Biochemist: The target is a DUF4388 domain-containing protein from Synechococcales.

Target sequence: MQGTLNEIDLRSILRLIELGQRTGQLFVEVYPHQSCGRVLLDKVGYWFFFFVDGKLVYAADQDCGNLRRLQDYLRHHDIAIPLGEIELESLALNHIPEYACLWQLLSKNILTPAQAHRIVLGMVQEVLFDVLSLRQGNFVFALGSALEPPLTSFAITPY

Starting binder: MSLLELEFEIFEFLARVGDEDFADAAADLAEELESSDDPDIRELGFAFRRYFEKHPDAFEEIRERLRNQ

A model of the two together, with the target as the first chain:
């Protein structure tokens, strides 16, 4: 499934993915100089959403690989990333570093499942605000799993 | 109402606000969400604040308000 946000809005895309119980990734892209309502983009912008059985399980933008977003959400929950407990080399090799970091924190009982669920919920909602701000954009939905448990248990049901 | 439905309603509300009032409306909304008794709504407020912090050229006043709270 592919098209433009002018032809079908994000809300309708999410509904189609949920109704079809699809597992895959939604990729959204905009080119520089496109007007985005009250926002102007200076470079190519891209966002991605991960789905399992039609439910949102993770979302990110192009800058999330540096872990700054995750650090902000952890600080919001009064959690500091412990010195020496995070295996940074495994994060650098991971396709989705935030997912790997969350998994390490859960496995070490530094982060509770409820906190992890709420953090992932906030991250997805933040990316939804970004994409809802777009007046234009190209989208592609690709089938296939790119995430593994436990993050797939933090699904968000849009309807 | 689901949290996703609430997010869409927030965005639709802000789309109706005039450009001169937008900074104040967004800041007031962020403060209201972050003061909620519901931890899921508080998290939505934090996500909303981060959204505005990522739009530096159009929303500098909003970022200053959120940063100073």
């Amino acid at each position: 499934m592919q098209g433009t946000l002018n032809e079908i809005d994000l809300r309708s895309i999410l509904r189609l993915i949920e109704l079809g119980q699809r597992t895959g990734q939604l990729f959204v892209e905009v080119y520089p100089h496109q007007s985005c309502g009250r926002v102007l983009l200076d470079k190519v912008g891209y966002w991605f959403f991960f789905f399992v059985d039609g439910k949102l399980v993770y979302a990110a933008d192009q800058d999330c690989g540096n872990l700054r977003r995750l650090q902000d959400y952890l600080r919001h929950h009064d959690i500091a990333i412990p010195l020496g407990e995070i295996e940074l080399e495994s994060l650098a090799l991971n396709h989705i570093p935030e997912y790997a970091c969350l998994w390490q924190l859960l496995s070490k009982n530094i982060l509770t499942p409820a906190q992890a669920h709420r953090i992932v919920l906030g991250m997805v909602q933040e990316v939804l605000f970004d994409v809802l701000s777009l007046r234009q954009g190209n989208f592609v939905f690709a089938l296939g799993s790119a995430l593994e448990p436990p993050l797939t248990s933090f699904a968000i049901t849009p309807y | 109402m689901s949290l996703l439905e609430l997010e869409f309603e927030i965005f639709e509300f802000l789309a109706r606000v005039g450009d001169e009032d937008f900074a104040d409306a967004a800041a007031d909304l962020a403060e209201e969400l972050e003061s909620s008794d519901d931890p899921d709504i508080r998290e939505l407020g934090f996500a909303f604040r981060r959204y505005f912090e990522k739009h530096p050229d159009a929303f500098e006043e909003i970022r200053e308000r959120l940063r100073n709270q």

Structural biologist: Every structure and binding change here comes from a model's assessment of each variant's interface, with nothing measured.

Biochemist: What does p.Ser2Thr/p.Arg50Ser do?

Structural biologist: It is predicted to diminish binding, so the start remains the running best. Arg50, on the binder's third helix, forms salt bridges with target Asp72 and Glu126 and lies against Arg69 and Tyr73. Serine keeps only a hydrogen bond to Glu126. Position 2 grazes target Pro158 either way, so the lost charge pairing is the likelier cause.

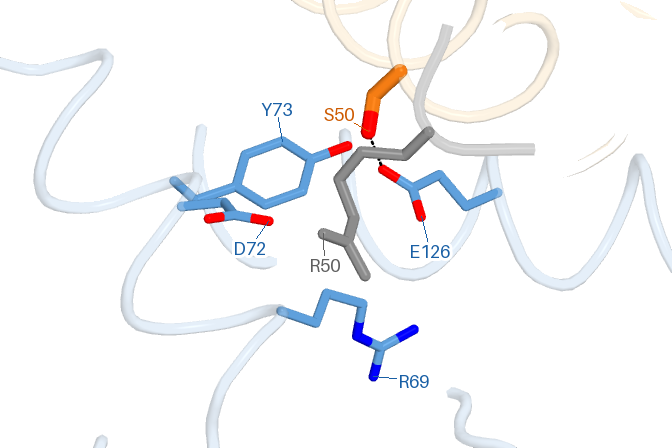
The p.Arg50Ser swap near Arg69, Asp72, Tyr73 and Glu126, with the old side chain gray, the new one orange and target residues blue. These views use one predicted model apiece and draw its polar contacts as dashes; the text counts only contacts that most of the models share.

Biochemist: And p.Glu7Val/p.His55Arg?

Structural biologist: Predicted binding is improved, making this the running best. In the first helix, valine gives up glutamate's hydrogen bond to the target's Phe129 backbone but still meets Gln125, Leu128 and Phe129, a largely greasy patch that plausibly prefers an uncharged partner. Loop residue 55 trades contact with target Val39 for hydrogen bonds to Ser133 and the Arg38 backbone. Either swap could be responsible.

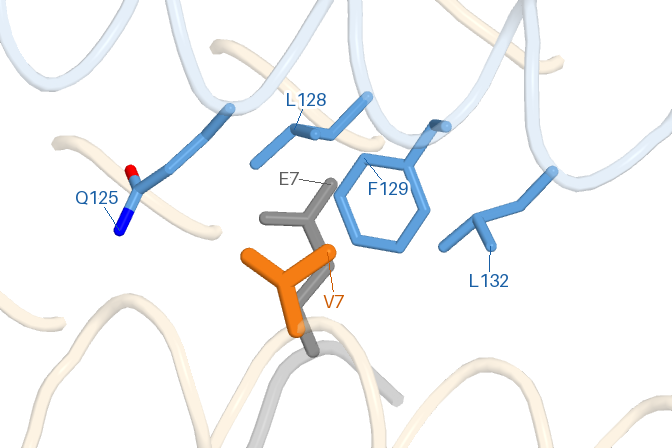
The p.Glu7Val swap with target Gln125, Leu128, Phe129 and Leu132.

Biochemist: What about adding p.Leu3Val/p.Ala58Leu?

Structural biologist: The pair is computed to be favorable and is carried forward. Val3 retains leucine's contact with target Leu121 and adds Gln125. In the fourth helix, Leu58 reaches target Asp130 and Ser133, where alanine made no lasting contact. Binder Glu61, Ile62 and Arg65 also engage the target, although salt bridges to target Arg11 and Arg38 disappear. Recruiting that helix may explain the gain, but neither swap is isolated.

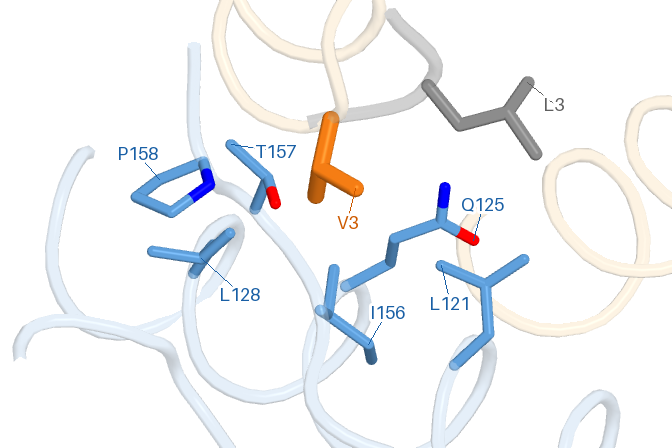
The p.Leu3Val swap with target Leu121, Gln125, Leu128 and Ile156 through Pro158.

Biochemist: How does p.Ser2Gly fare?

Structural biologist: The predicted effect is negative, and serine stays. Near the binder's N-terminus, Ser2 now rests against target Tyr159, whereas glycine only brushes Pro158. Removing the side chain probably costs that contact and loosens the chain.

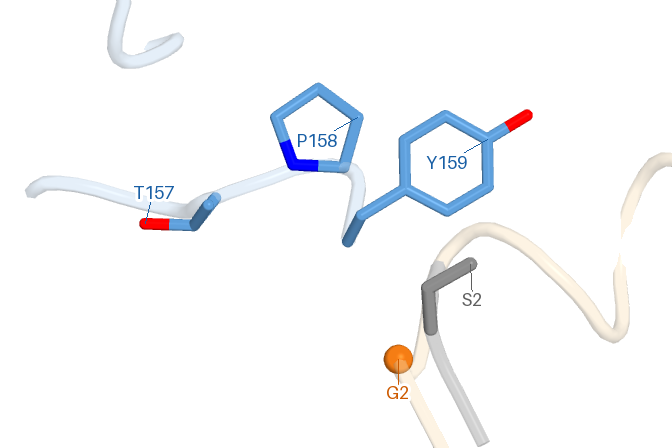
The p.Ser2Gly swap beside target Thr157, Pro158 and Tyr159.

Biochemist: What happens with p.Asp40Gln/p.Glu43Lys?

Structural biologist: Predicted binding is sharply reduced, and the design is dropped. In the running best's third helix, Asp40 pairs with target Arg118 and touches Leu121, while Glu43 hydrogen-bonds to His76 and His77 beside Arg118. The variant cannot be placed reliably, so its contacts are unknown. Removing both acids and putting lysine near an arginine may be electrostatically costly.

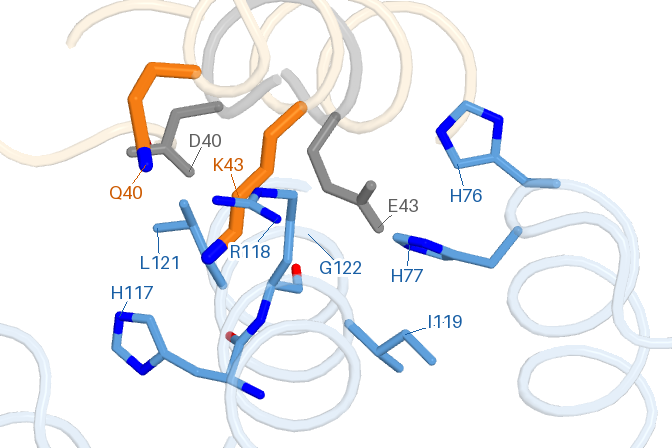
The p.Asp40Gln/p.Glu43Lys swaps, overlaid on the earlier pose, near target His76, His77, Arg118 and Leu121.

Biochemist: And p.Phe11Tyr/p.Tyr51Asp?

Structural biologist: This is computed to be strongly unfavorable and is set aside. Binder Phe11 contacts target Phe129 and Leu132, and Tyr51 lies against Phe129 and Asp130 while hydrogen-bonding to Ser133. No dependable binding arrangement emerges for the variant. Aspartate could repel Asp130, or the added hydroxyl at 11 could sit poorly among hydrophobic groups.

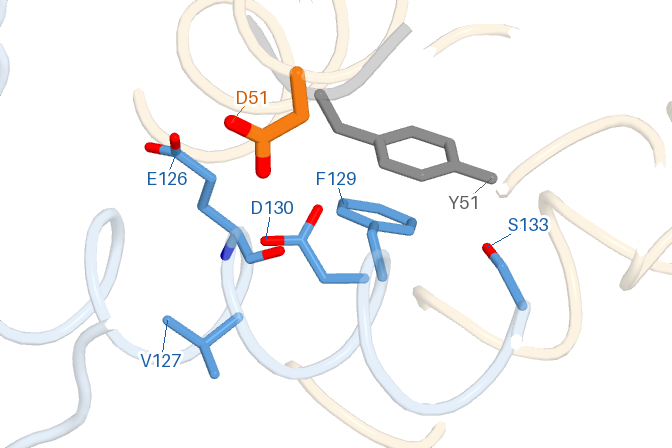
The p.Tyr51Asp swap, superimposed on the earlier pose, near target Glu126, Phe129, Asp130 and Ser133.

Biochemist: What does p.Phe48Leu do alone?

Structural biologist: It is predicted to diminish binding, so Phe48 stays. Both side chains reach target Phe129 from the third helix, but with leucine, binder Asp57, Leu58 and Ile62 lose contacts with target Leu40, Asp130 and Ser133, respectively. Despite a regained salt bridge to target Arg11, the larger ring seems better at keeping the fourth helix seated.

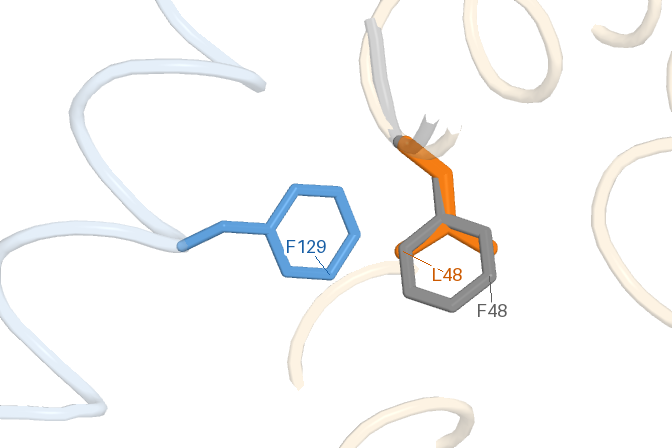
The p.Phe48Leu swap against target Phe129.

Biochemist: How about p.Glu43Gln/p.Lys54Leu?

Structural biologist: The predicted effect is strongly negative, leaving the running best in place. Gln43 keeps a hydrogen bond to target His77 but loses the one to His76, and carries no charge to complement Arg118. Lys54 forms salt bridges with target Glu126 and Asp130, whereas leucine finds no consistent partner. Both swaps remove a well-matched charge, so their shares are unclear.

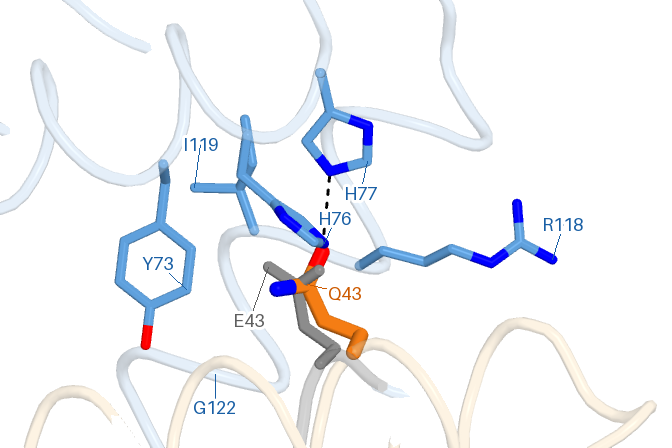
The p.Glu43Gln swap with target Tyr73, His76, His77 and Arg118.

Biochemist: And p.Tyr51Ala?

Structural biologist: It is predicted to boost binding and becomes the running best. Alanine still touches target Phe129, though tyrosine's contact with Asp130 and hydrogen bond to Ser133 go. Binder Ala47 now meets target Gln125, and Lys54 shifts its salt bridges to Asp61 and Asp63. A small, neutral side chain may let the third helix settle better. The earlier aspartate was also smaller than tyrosine, but it was charged and came with another swap.

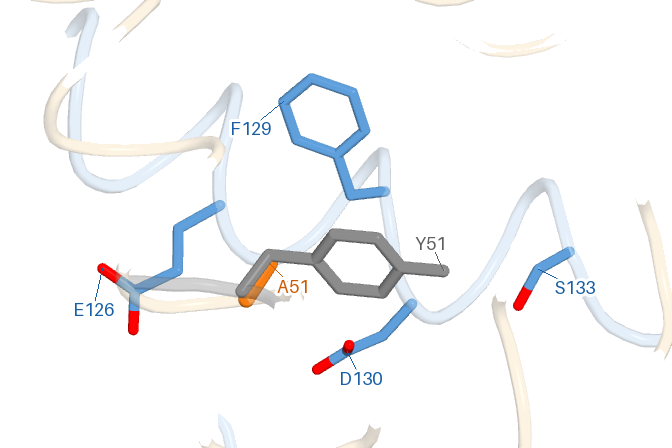
The p.Tyr51Ala swap with target Glu126, Phe129, Asp130 and Ser133.

Biochemist: What comes of p.Val7Ala/p.Lys54Arg?

Structural biologist: Predicted binding is essentially unchanged, and neither is adopted. Ala7 keeps valine's contact with target Phe129 but loses Leu132. Arg54 retains the bridge to target Asp61 and exchanges Asp63 for Glu126 and Asp130. Either base seems to suit this acidic region, though opposing effects could be cancelling.

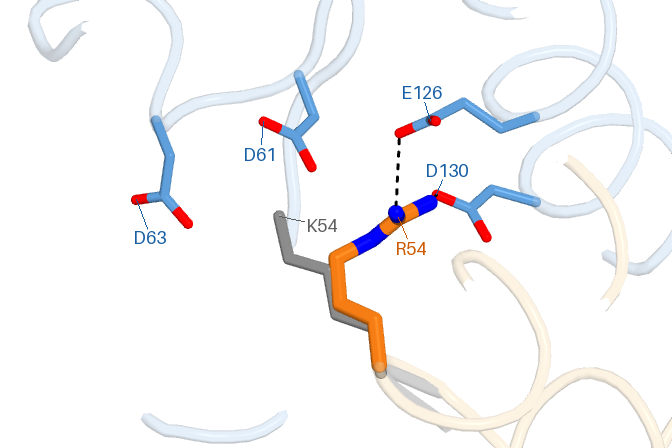
The p.Lys54Arg swap among target Asp61, Asp63, Glu126 and Asp130.

Biochemist: And p.Leu4Ile/p.Arg55Lys?

Structural biologist: The pair is computed to be about neutral, so the running best holds. Binder Leu4 nestles among target Leu14, Leu128, Leu132, Pro158 and Tyr159, with a backbone hydrogen bond to Pro158. Isoleucine loses that bond, Leu128 and Leu132, but picks up Arg11. Arg55 by now only skims the target, while lysine pairs with Asp61, perhaps offsetting those losses.

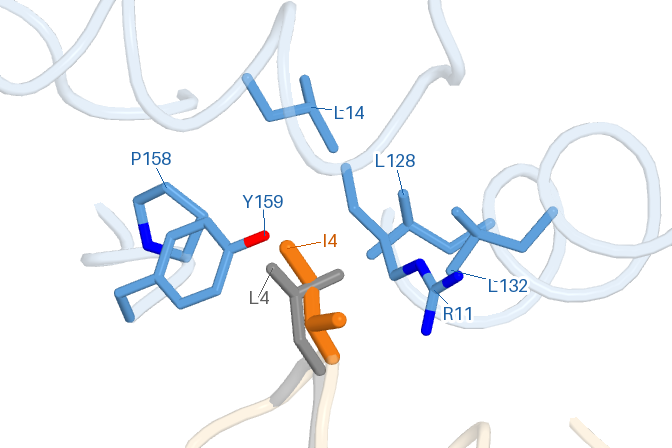
The p.Leu4Ile swap with target Arg11, Leu14, Leu128, Leu132, Pro158 and Tyr159.

Biochemist: What about p.Glu61Gln?

Structural biologist: Predicted binding hardly moves, and glutamate stays. Binder Glu61 has no persistent contact in the running best. Glutamine touches target Arg135 and hydrogen-bonds to the Ser133 backbone, but binder Arg65 loses its own bond to that backbone, so the exchange looks even.

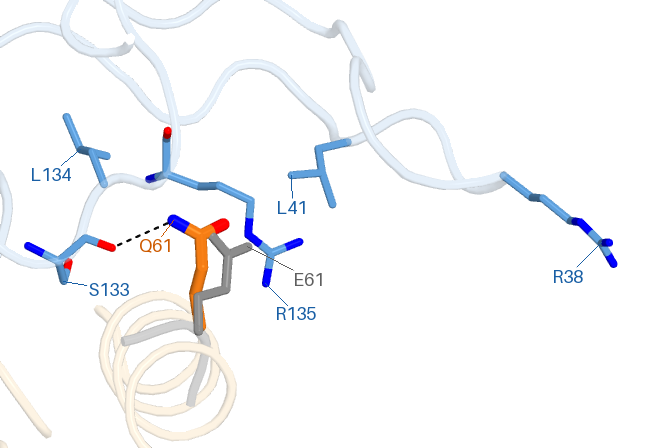
The p.Glu61Gln swap near target Arg38, Ser133, Leu134 and Arg135.

Biochemist: How does p.Phe46Arg/p.Leu58Phe turn out?

Structural biologist: Predicted binding is greatly reduced, and both swaps are discarded. Binder Phe46 lies across target Asp72, Tyr73 and His76, and Leu58 meets Asp130. The variant's position is too uncertain to read contacts from. Arginine may be a poor substitute for a ring among aromatic neighbors, or phenylalanine may crowd position 58.

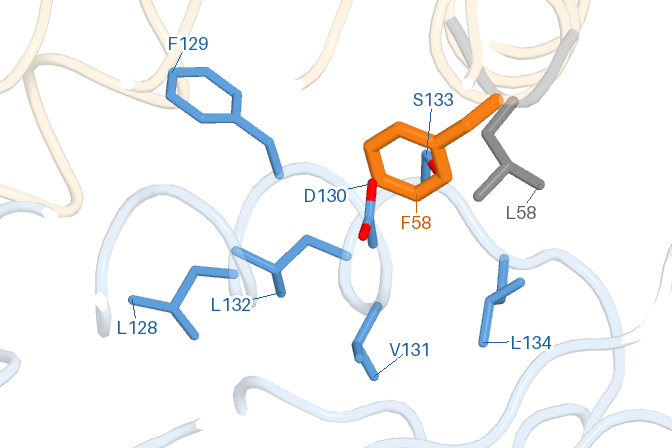
The p.Leu58Phe swap, laid onto the earlier pose, beside target Leu128 through Leu134.

Biochemist: And p.Phe48Leu/p.Phe59Val?

Structural biologist: This is computed to be highly unfavorable and is not kept. Both binder phenylalanines contact target Phe129. Leu48 still does, but Val59, in the fourth helix, falls away, and binder Leu58 loses target Asp130. The drop exceeds that of p.Phe48Leu alone, suggesting that Phe59 matters too, although the background now differs.

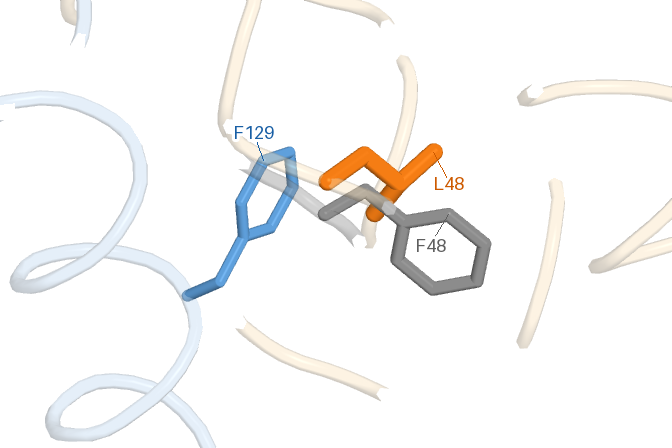
The p.Phe48Leu swap next to target Phe129.

Biochemist: What does p.Asp40Lys do?

Structural biologist: The predicted effect is negligible, and aspartate stays. Lysine gives up the salt bridge to target Arg118 and only grazes Leu121, while binder Pro39 also loses Arg118. The contacts don't explain this tolerance. It does point toward position 43 as the likelier problem in p.Asp40Gln/p.Glu43Lys.

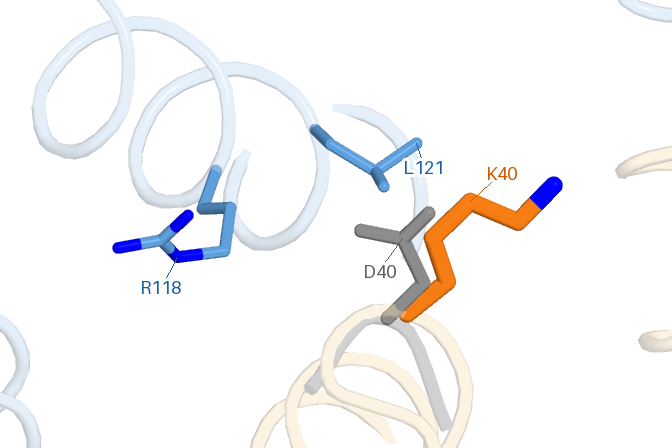
The p.Asp40Lys swap with target Arg118 and Leu121.

Biochemist: And p.Leu4His/p.Phe46Gln?

Structural biologist: The pair is predicted to diminish binding severely and is dropped. No trustworthy placement is found. Histidine brings polarity to Leu4's hydrophobic site around target Leu14, Leu128 and Leu132, while glutamine removes the ring beside Tyr73 and His76. Either could be responsible.

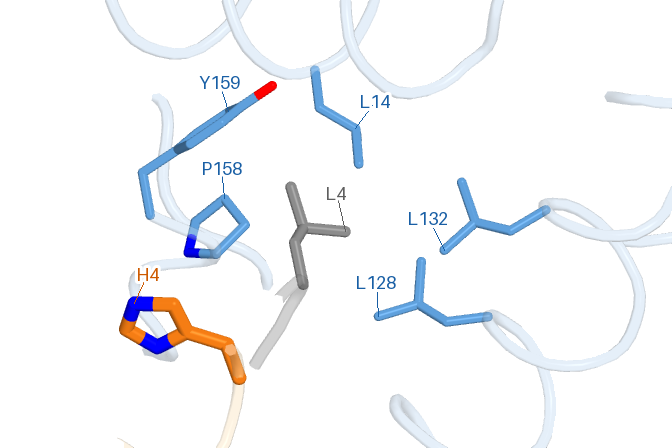
The p.Leu4His swap, overlaid on the earlier pose, among target Leu14, Leu128, Leu132, Pro158 and Tyr159.

Biochemist: Which design is best overall?

Structural biologist: The one carrying p.Leu3Val/p.Glu7Val/p.Tyr51Ala/p.His55Arg/p.Ala58Leu. Its predicted binding is greatly improved over the start, with a confidently modelled interface.

Final binder: MSVLELVFEIFEFLARVGDEDFADAAADLAEELESSDDPDIRELGFAFRRAFEKRPDLFEEIRERLRNQ

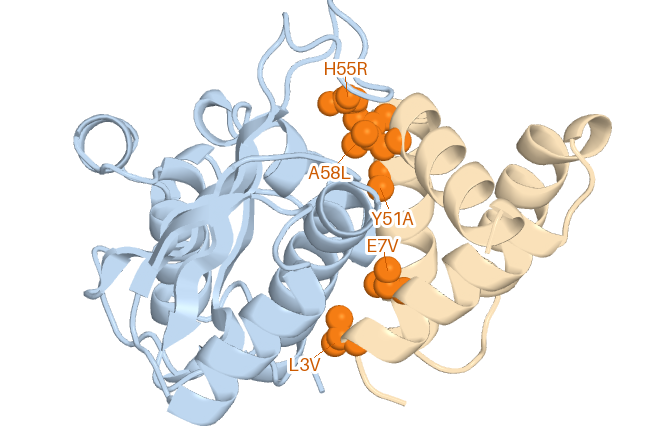
The whole final complex, with the target pale blue, the binder pale orange and side chains that differ from the start as orange spheres.

Biochemist: So what does this target want from a binder?

Structural biologist: The predictions favor hydrophobic cover for target Phe129 and Leu132, supplied by binder Val7, Phe11, Phe48 and Phe59, with an aliphatic residue at 4 reaching toward Leu14 and Pro158. They favor alanine over tyrosine at 51, phenylalanine over leucine at 48, and serine over glycine at 2. Evidence from paired swaps also supports Leu58, a ring at 46 beside target Tyr73, Glu43 facing His76, His77 and Arg118, Arg50 bridging Asp72 and Glu126, and lysine or arginine at 54 among the target's acids.

Binder positions 40 and 61 appear tolerant. The changes to avoid, by these predictions, are shrinking the rings around target Phe129 and, less certainly, putting polar groups into the hydrophobic contacts, placing an acid at 51, or removing the charges at 43, 50 and 54.